# Fitting a nanobody to a strand, a helix and a loop

How can one binder satisfy both the polar backbone of a strand and the mixed oily and charged surface of a neighbouring helix? That is the problem posed by this site on a cytoplasmic protein from Agaricomycetes. The structures and binding effects described here are computed, and none comes from experiment.

Target, possibly one domain of the protein: MSALTNVALPITKATITVRVIKSFEYRTERSLVLHELDLQKTTVGELKNIAKQAVKSGPGWKAYRNVDLDTLKLYTKAHGAKTSNLIINLDHDDWILGDESKTLAEVGLENETEVSFFNREAYEKYRLNPEIRWDVSG

Starting nanobody: QVQLQESGGGLVQAGGSLRLSCAASGTISIIFFMGWYRQAPGKERELVAGIFIDGTTNYADSVKSRFTISRDNAKNTVYLQMNSLKPEDTAVYYCAAVVWDGDLYWYWGQGTQVTVSS

Predicted complex (target, then binder):
């Protein structure tokens, strides 16, 4: 039997979206898309550094340069419905990518995974008093 | 498409020096990052040195005092000066470039062997 394995998405040439968050309160975000990324050989630290520098130096990112971007967190996984009112998933502390030496595949990224990139202090303040949690998806 | 052409690898005695070059060619919009990765047999690929469009550099701790990355923007070329080479620097060295073309795109060279004999 010939196994037709071309339906599997290649994690060695993946597309990843980094959702760069300027403000949780005003839900200000912009996506940075990376193509041809080898998730088995790229670390969390490398992704973070590339994204930081893209915001610092990339065309169209000037409005985001006043944010101290320091933390990556998985935005979507298979079990959660994204709502139009949520800028970031507040329920999964274990989705914060804290070990910079791990590969992206090791921490659960796949082709088309979205991650959030934000300031940790601002996130923790928002988490303690989130206006959108009472606002609820609709 | 972007092509990366590496040169400068080879065999050298411990304590010696090599200079690697990587030239980017093809349909190039904005080169956001160029750099060098290395992979020794049985080991994970690691970043060695890189340089971003704004001139910011990044080095692996194991090479900081010995290796220097530089670039020639007119030629879309980066150089890696490797001094005080050690046997543990033996690896295939890969050039990488990240090109800004609406989104970011990664390109890899085919690699060049660096072998440091004791």
């Amino acid at each position: 039997m010939s196994a037709l394995t071309n339906v599997a998405l290649p994690i060695t040439k993946a597309t990843i979206t980094v959702r760069v968050i300027k403000s949780f309160e005003y839900r200000t975000e912009r996506s940075l898309v990376l193509h041809e990324l080898d998730l088995q050989k790229t670390t969390v630290g490398e992704l973070k550094n590339i994204a930081k520098q893209a915001v610092k130096s990339g065309p169209g990112w000037k409005a985001y340069r006043n944010v101290d971007l320091d933390t990556l967190k998985l935005y979507t996984k298979a079990h959660g419905a994204k709502t139009s009112n949520l800028i970031i998933n507040l329920d999964h502390d274990d989705w914060i990518l804290g070990d910079e030496s791990k590969t992206l595949a090791e921490v659960g990224l796949e082709n088309e995974t979205e991650v959030s990139f934000f300031n940790r202090e601002a996130y923790e303040k928002y988490r303690l008093n989130p206006e959108i949690r009472w606002d609820v998806s609709g | 498409q972007v092509q990366l052409q590496e040169s400068g690898g080879g065999l050298v005695q411990a304590g010696g020096s090599l200079r690697l070059s990587c030239a980017a060619s093809g349909t190039i919009s904005i080169i956001f990052f160029m750099g060098w990765y290395r992979q020794a047999p049985g080991k994970e690929r690691e970043l060695v040195a890189g340089i971003f469009i704004d001139g910011t550099t990044n080095y692996a701790d194991s090479v900081k005092s010995r290796f220097t990355i530089s670039r020639d923007n007119a030629k879309n070329t980066v150089y890696l000066q490797m001094n005080s080479l050690k046997p543990e620097d033996t690896a295939v060295y890969y050039c990488a470039a990240v090109v800004w073309d609406g989104d970011l795109y990664w390109y890899w060279g085919q690699g060049t062997q660096v072998t440091v004999s004791s």

Numbering is sequential along each chain, not by an antibody scheme. At the start, binder residues 103 to 106, in the CDR3 loop, run along target L32 to L37. Binder F32 in CDR1 and F52 and D54 in CDR2 meet the helix, while binder W100 rests on target loop residue P59.

Each variant edits the parent, the best binder so far, and its edits are kept only if it becomes the new parent.

## CDR3 and the edge of CDR1

Problem: Does the W106→P variant gain or lose affinity for the target?

Solution: It is predicted to lose a great deal. Binder W106 makes a backbone hydrogen bond with target H35 and lies against target E36 and L37, whereas proline only touches H35 and E36. Proline has no backbone NH, and losing that bond probably contributes.

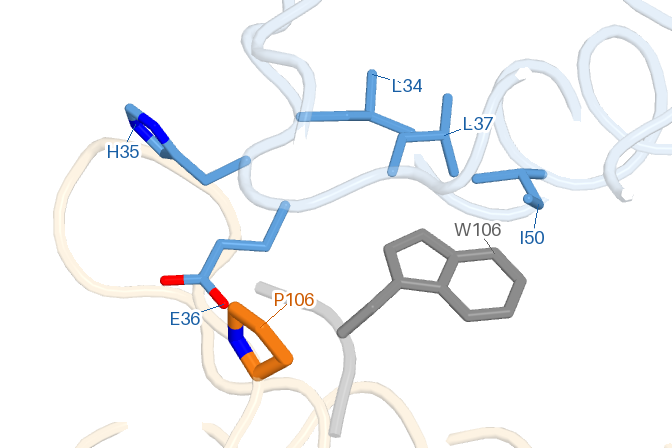
W106→P near target H35, E36 and L37, with the old side chain gray, the new one orange and target residues blue. These views use one predicted model apiece and draw its polar contacts as dashes; the text follows the consensus of the predictions, so the two can differ.

Problem: Does W100→F + D103→F + L104→I push affinity up or down?

Solution: Far down, by prediction. The parent's residues reach target P59 and the strand from L32 to H35, but the variant has no reliable placement. No single edit can be blamed.

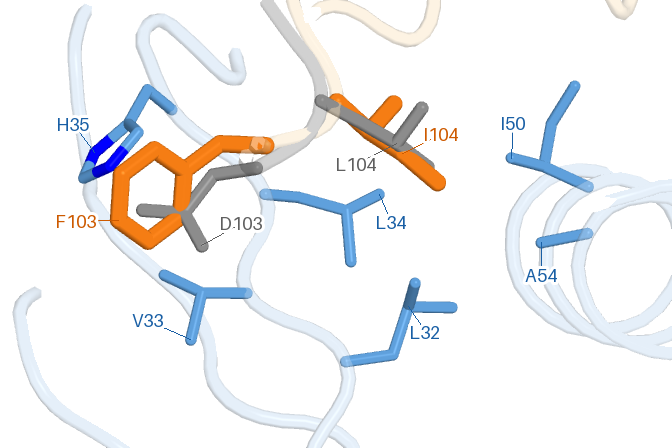
L104→I and D103→F beside target L32 to H35.

Problem: With S29→E, is binding tightened or loosened?

Solution: Tightened, in the model, and this variant becomes the parent. Neither serine nor glutamate holds a steady contact with the target, so the contacts do not explain the gain.

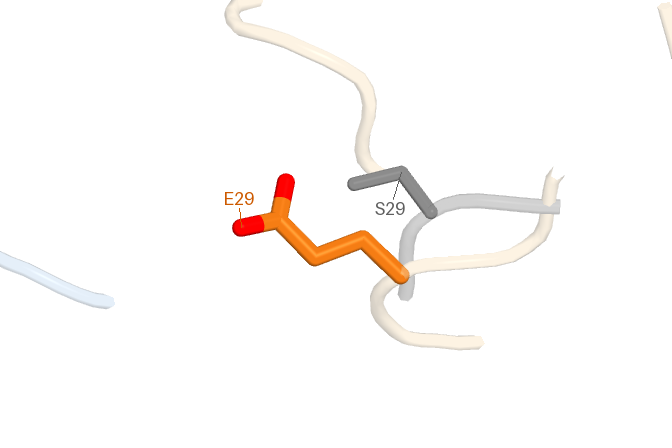
S29→E, with no target residue close enough to draw.

Problem: After W106→P on this new parent, does the binder attach better?

Solution: No, it is expected to attach far less well. The backbone bond to target H35 again disappears, along with packing on target L37, T42 and I50. Proline reaches only target E36.

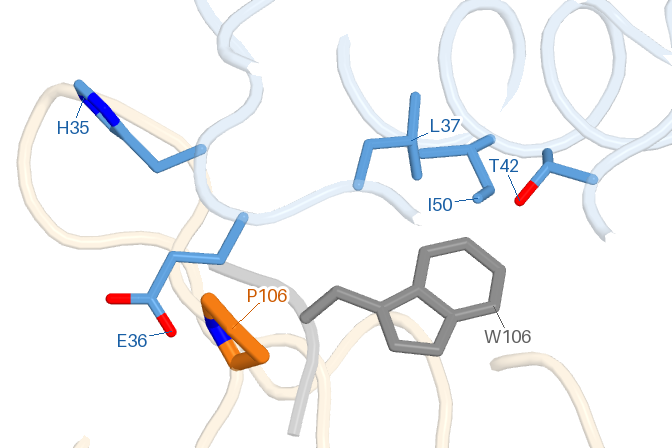
W106→P near target H35, E36, L37, T42 and I50.

## CDR2, CDR3 and the surfaces they face

Problem: Does the I53→D + L104→E + Y105→N variant gain or lose affinity?

Solution: It loses much of its predicted affinity. In the parent, binder L104 packs against target L32 and L34 and bonds to the backbone of V33 and H35. Binder Y105 rests on target H35, and binder I53 grazes the helix. The variant sits differently: its E104 hydrogen-bonds to target Y26, its D53 brushes target Y26 and T28, and its N105 has no lasting partner. A charge plausibly fits poorly beside the target's leucines, though that edit is not isolated.

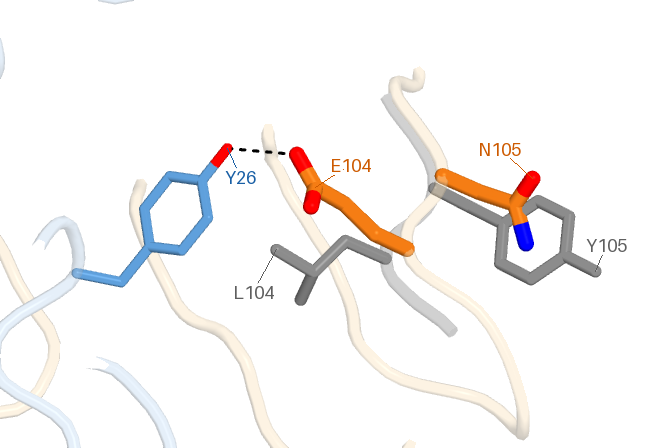
L104→E and Y105→N near target Y26, with the old binder laid onto the new pose.

Problem: Which way does D54→L push affinity?

Solution: Down, in the prediction. Binder D54 hydrogen-bonds to target Q53 and forms a salt bridge with target K56. Leucine merely leans on K56, and a new contact between binder F33 and target I50 apparently cannot repay the lost polar pairing.

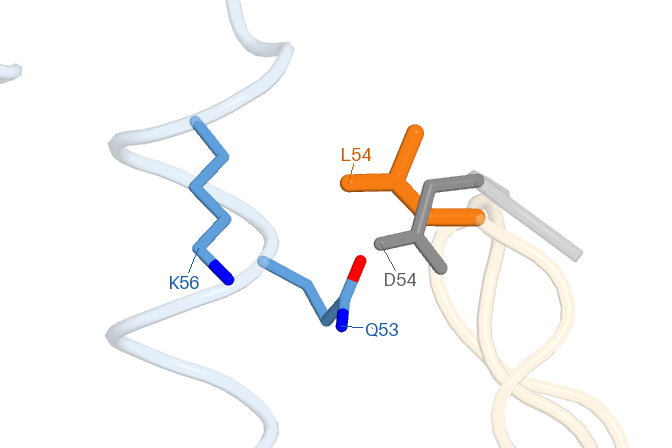
D54→L beside target Q53 and K56.

Problem: With V98→W + L104→R, is binding tightened or loosened?

Solution: Greatly loosened, as modelled, with no dependable pose. Binder V98 touches target I50, and binder L104 touches target L32 and L34. A bulky ring may crowd this nonpolar patch, and arginine's charge may be costly to bury there.

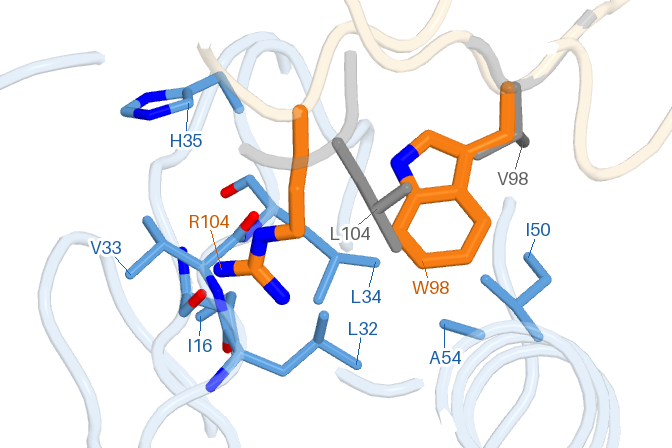
L104→R and V98→W near target L32, L34 and I50, with the variant laid onto the parent's pose.

Problem: After I53→N + D103→V + Y105→Q, does the binder attach better?

Solution: No, predicted attachment is far worse, and the placement is uncertain. Binder I53 only skims the helix, but D103 and Y105 both lie against target H35, and D103 hydrogen-bonds to it. Disturbing this pair is a plausible cause.

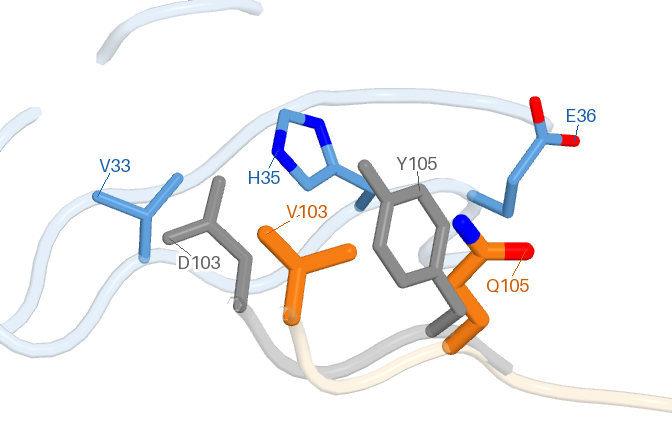
D103→V and Y105→Q beside target V33, H35 and E36.

Problem: Does the V98→T + L104→R variant gain or lose affinity?

Solution: Computed affinity falls sharply, and no clear pose emerges. Threonine is about the size of valine, so crowding at binder position 98 is unlikely. Added polarity against target I50, L32 and L34 is the likelier trouble.

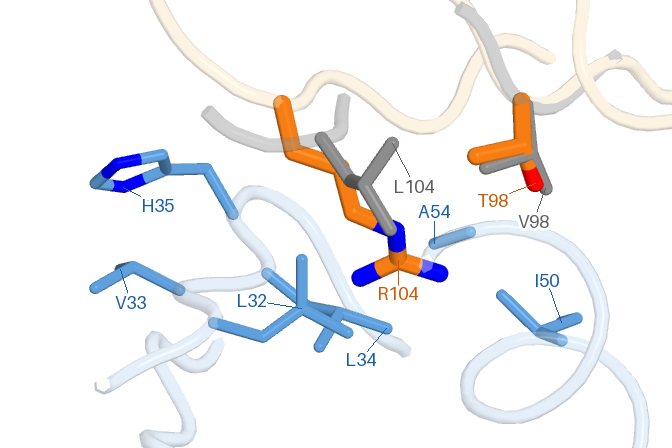
L104→R and V98→T near target L32, L34 and I50, with the variant laid onto the parent's pose.

Problem: Does F52→S + D54→L + D103→V move affinity up or down?

Solution: Steeply down, by prediction, leaving no trustworthy pose. Binder F52 covers target N49, I50 and Q53, a span that serine probably cannot match. The other edits remove the aspartates that pair with target K56 and H35.

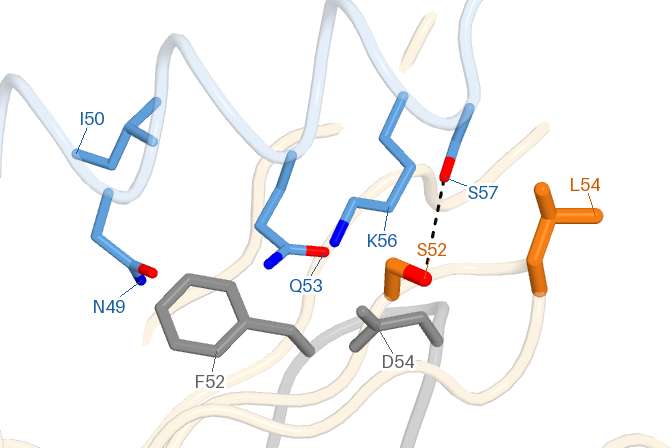
F52→S and D54→L near target N49, I50, Q53 and K56.

Problem: With V98→I + D103→W, is binding tightened or loosened?

Solution: Much loosened, in the model, and the binder finds no definite position. Isoleucine keeps a nonpolar group for target I50, so suspicion leans toward the large ring replacing aspartate beside target V33 and H35. Neither edit is tested alone.

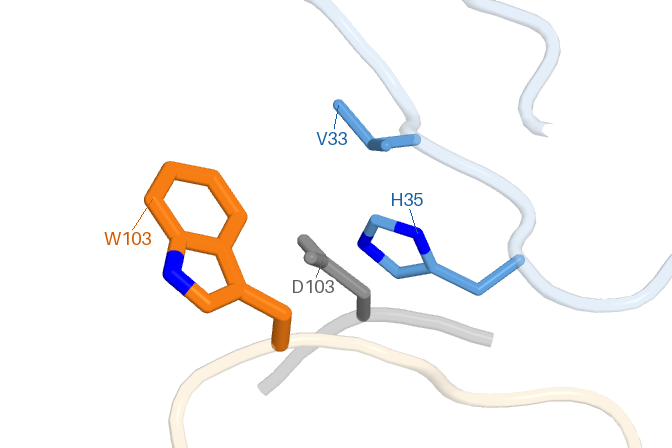
D103→W beside target V33 and H35.

## The helix and its adjoining loop

Problem: After F32→P + D54→H + Y105→N, does the binder attach better?

Solution: No, it is predicted to attach far less well, with no convincing pose. The edits remove a ring lying on target Q53, A54, S57 and G58, the negative partner of target K56, and a ring on target H35. Proline may also distort CDR1.

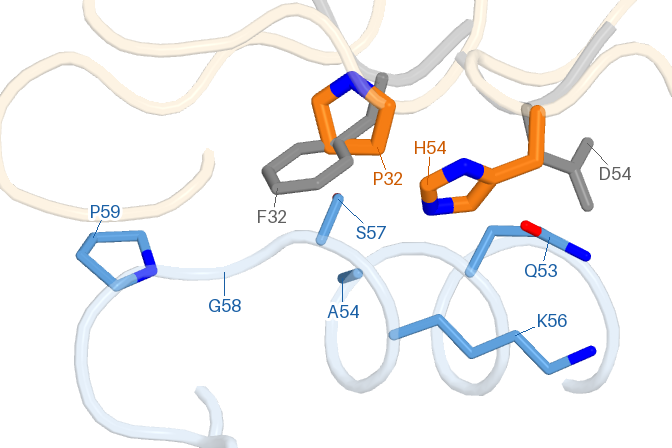
F32→P and D54→H near target Q53, A54, K56 and S57.

Problem: Does the F32→L + V98→L + W100→F variant gain or lose affinity?

Solution: It gains predicted affinity and becomes the parent. Where binder W100 touches only target P59, F100 nestles among target L32, A54, G58, P59 and W61. Binder L32 keeps target Q53 and A54 but releases S57 and G58, and binder L98 stays on target I50. Smaller side chains at 32 and 100 may let the ring settle deeper, although the credit belongs to the set.

Elsewhere, binder E44 replaces R45 against target K41. Binder W106 loses its contact with target I50 and its backbone bond to target H35.

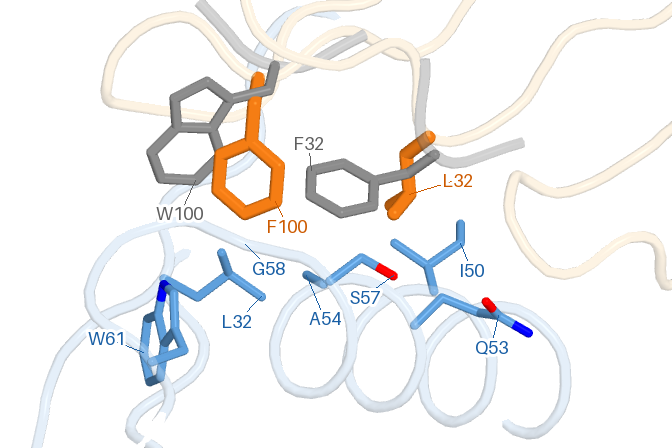
F32→L and W100→F among target L32, Q53, A54, G58 and W61.

Problem: Does L98→R push affinity up or down?

Solution: Far down, as computed. Arginine still reaches target I50, but its charge probably suits that oily neighbour poorly. Binder L32, E44 and F52 lose contact with target Q53, K41 and I50 respectively, although binder L104 picks up target A54.

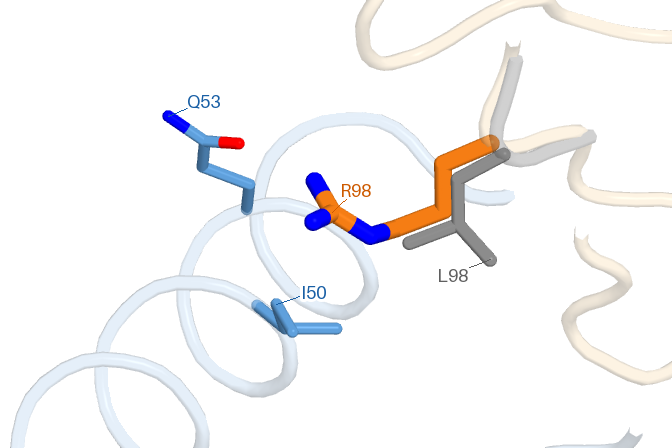
L98→R beside target I50 and Q53.

## CDR1 and the strand-facing part of CDR3

Problem: With I30→R + D54→S + L104→R, is binding tightened or loosened?

Solution: Severely loosened, by prediction, with no reliable placement. Arginines replace the nonpolar groups on target P59, L32 and L34, and serine cannot form the salt bridge to target K56. Any of these could contribute.

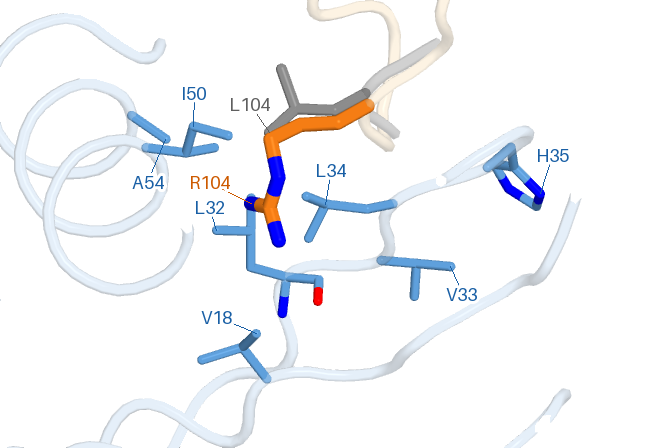
L104→R near target L32 to H35, with the variant laid onto the parent's pose.

Problem: After I30→L + W106→P, does the binder attach better?

Solution: Yes, it is expected to, and it becomes the parent. Binder residue 30 shifts from target P59 to S57, and residue 106 from target E36 and L37 to H35 and E36. Proline may be acceptable now because the backbone bond at 106 is already gone. The gain could come from either edit.

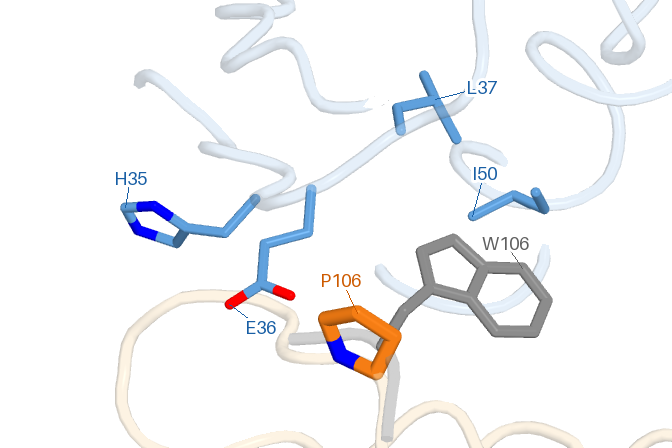
W106→P near target H35, E36 and L37.

Problem: Does the E29→L + L32→T + D103→L variant gain or lose affinity?

Solution: The predicted loss is large, and the pose is unresolved. In the parent, binder E29 now touches target P59, binder L32 rests on target Q53 and A54, and binder D103 hydrogen-bonds to target H35. Poorer helix packing and the missing aspartate may both matter.

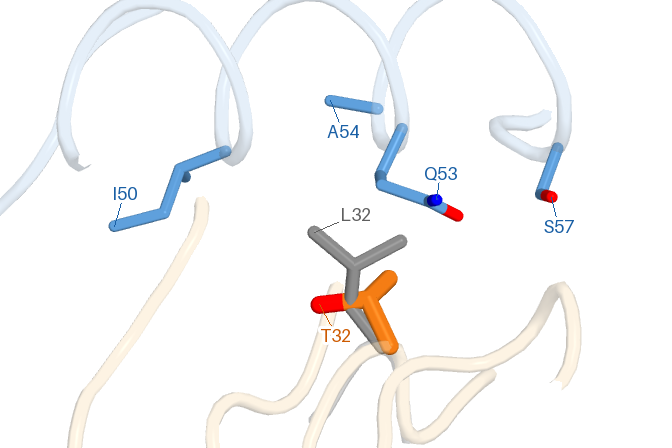
L32→T near target I50, Q53, A54 and S57, with the variant laid onto the parent's pose.

Problem: Does L32→V push affinity up or down?

Solution: Down, in the model. Binder L32 sits against target Q53 and A54, while valine only grazes them and target I50. It seems too short, even though binder D54 gains packing and a backbone hydrogen bond with target Q53.

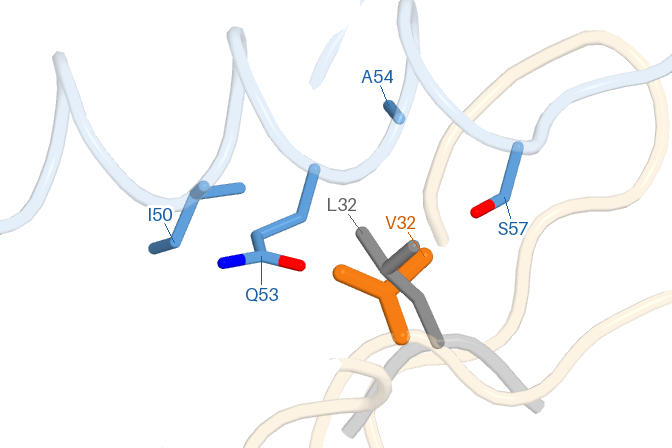
L32→V beside target I50, Q53, A54 and S57.

## The whole interface

The best design carries S29→E + I30→L + F32→L + V98→L + W100→F + W106→P. It is predicted to bind far better than the start, through a confidently modelled interface.

Final nanobody: QVQLQESGGGLVQAGGSLRLSCAASGTIELILFMGWYRQAPGKERELVAGIFIDGTTNYADSVKSRFTISRDNAKNTVYLQMNSLKPEDTAVYYCAALVFDGDLYPYWGQGTQVTVSS

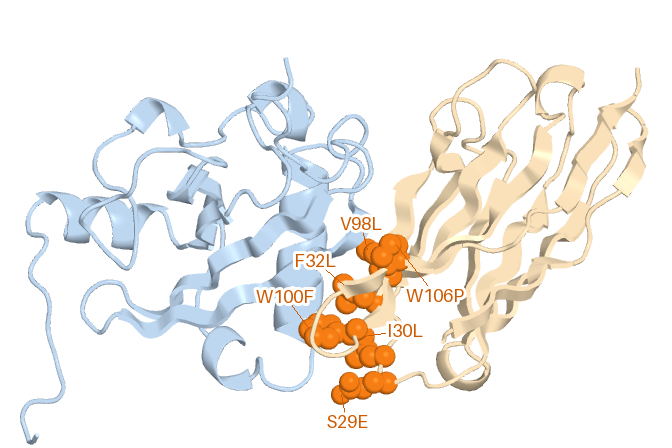
The final complex, with the target pale blue, the binder pale orange and side chains that differ from the start as orange spheres.

Along the strand, the predictions favor binder L104, which packs against target L32 and L34 while its backbone pairs with V33 and H35. Binder D103 and Y105 flank it, both on target H35. Every variant that alters these positions fares far worse, though always with several edits at once.

On the helix and loop, they favor nonpolar binder side chains of fitting size: leucine at 32 and 98, and phenylalanine at 52 and 100. Acidic binder residues meet the lysines, with D54 pairing with target K56 and framework E44, which is never edited, with target K41.

They argue against charge at binder positions 98 and 104, shortening 32 to valine, and giving up the aspartate at 54. Proline at 106 appears to depend on context, and is best avoided while that position still makes a backbone bond to target H35.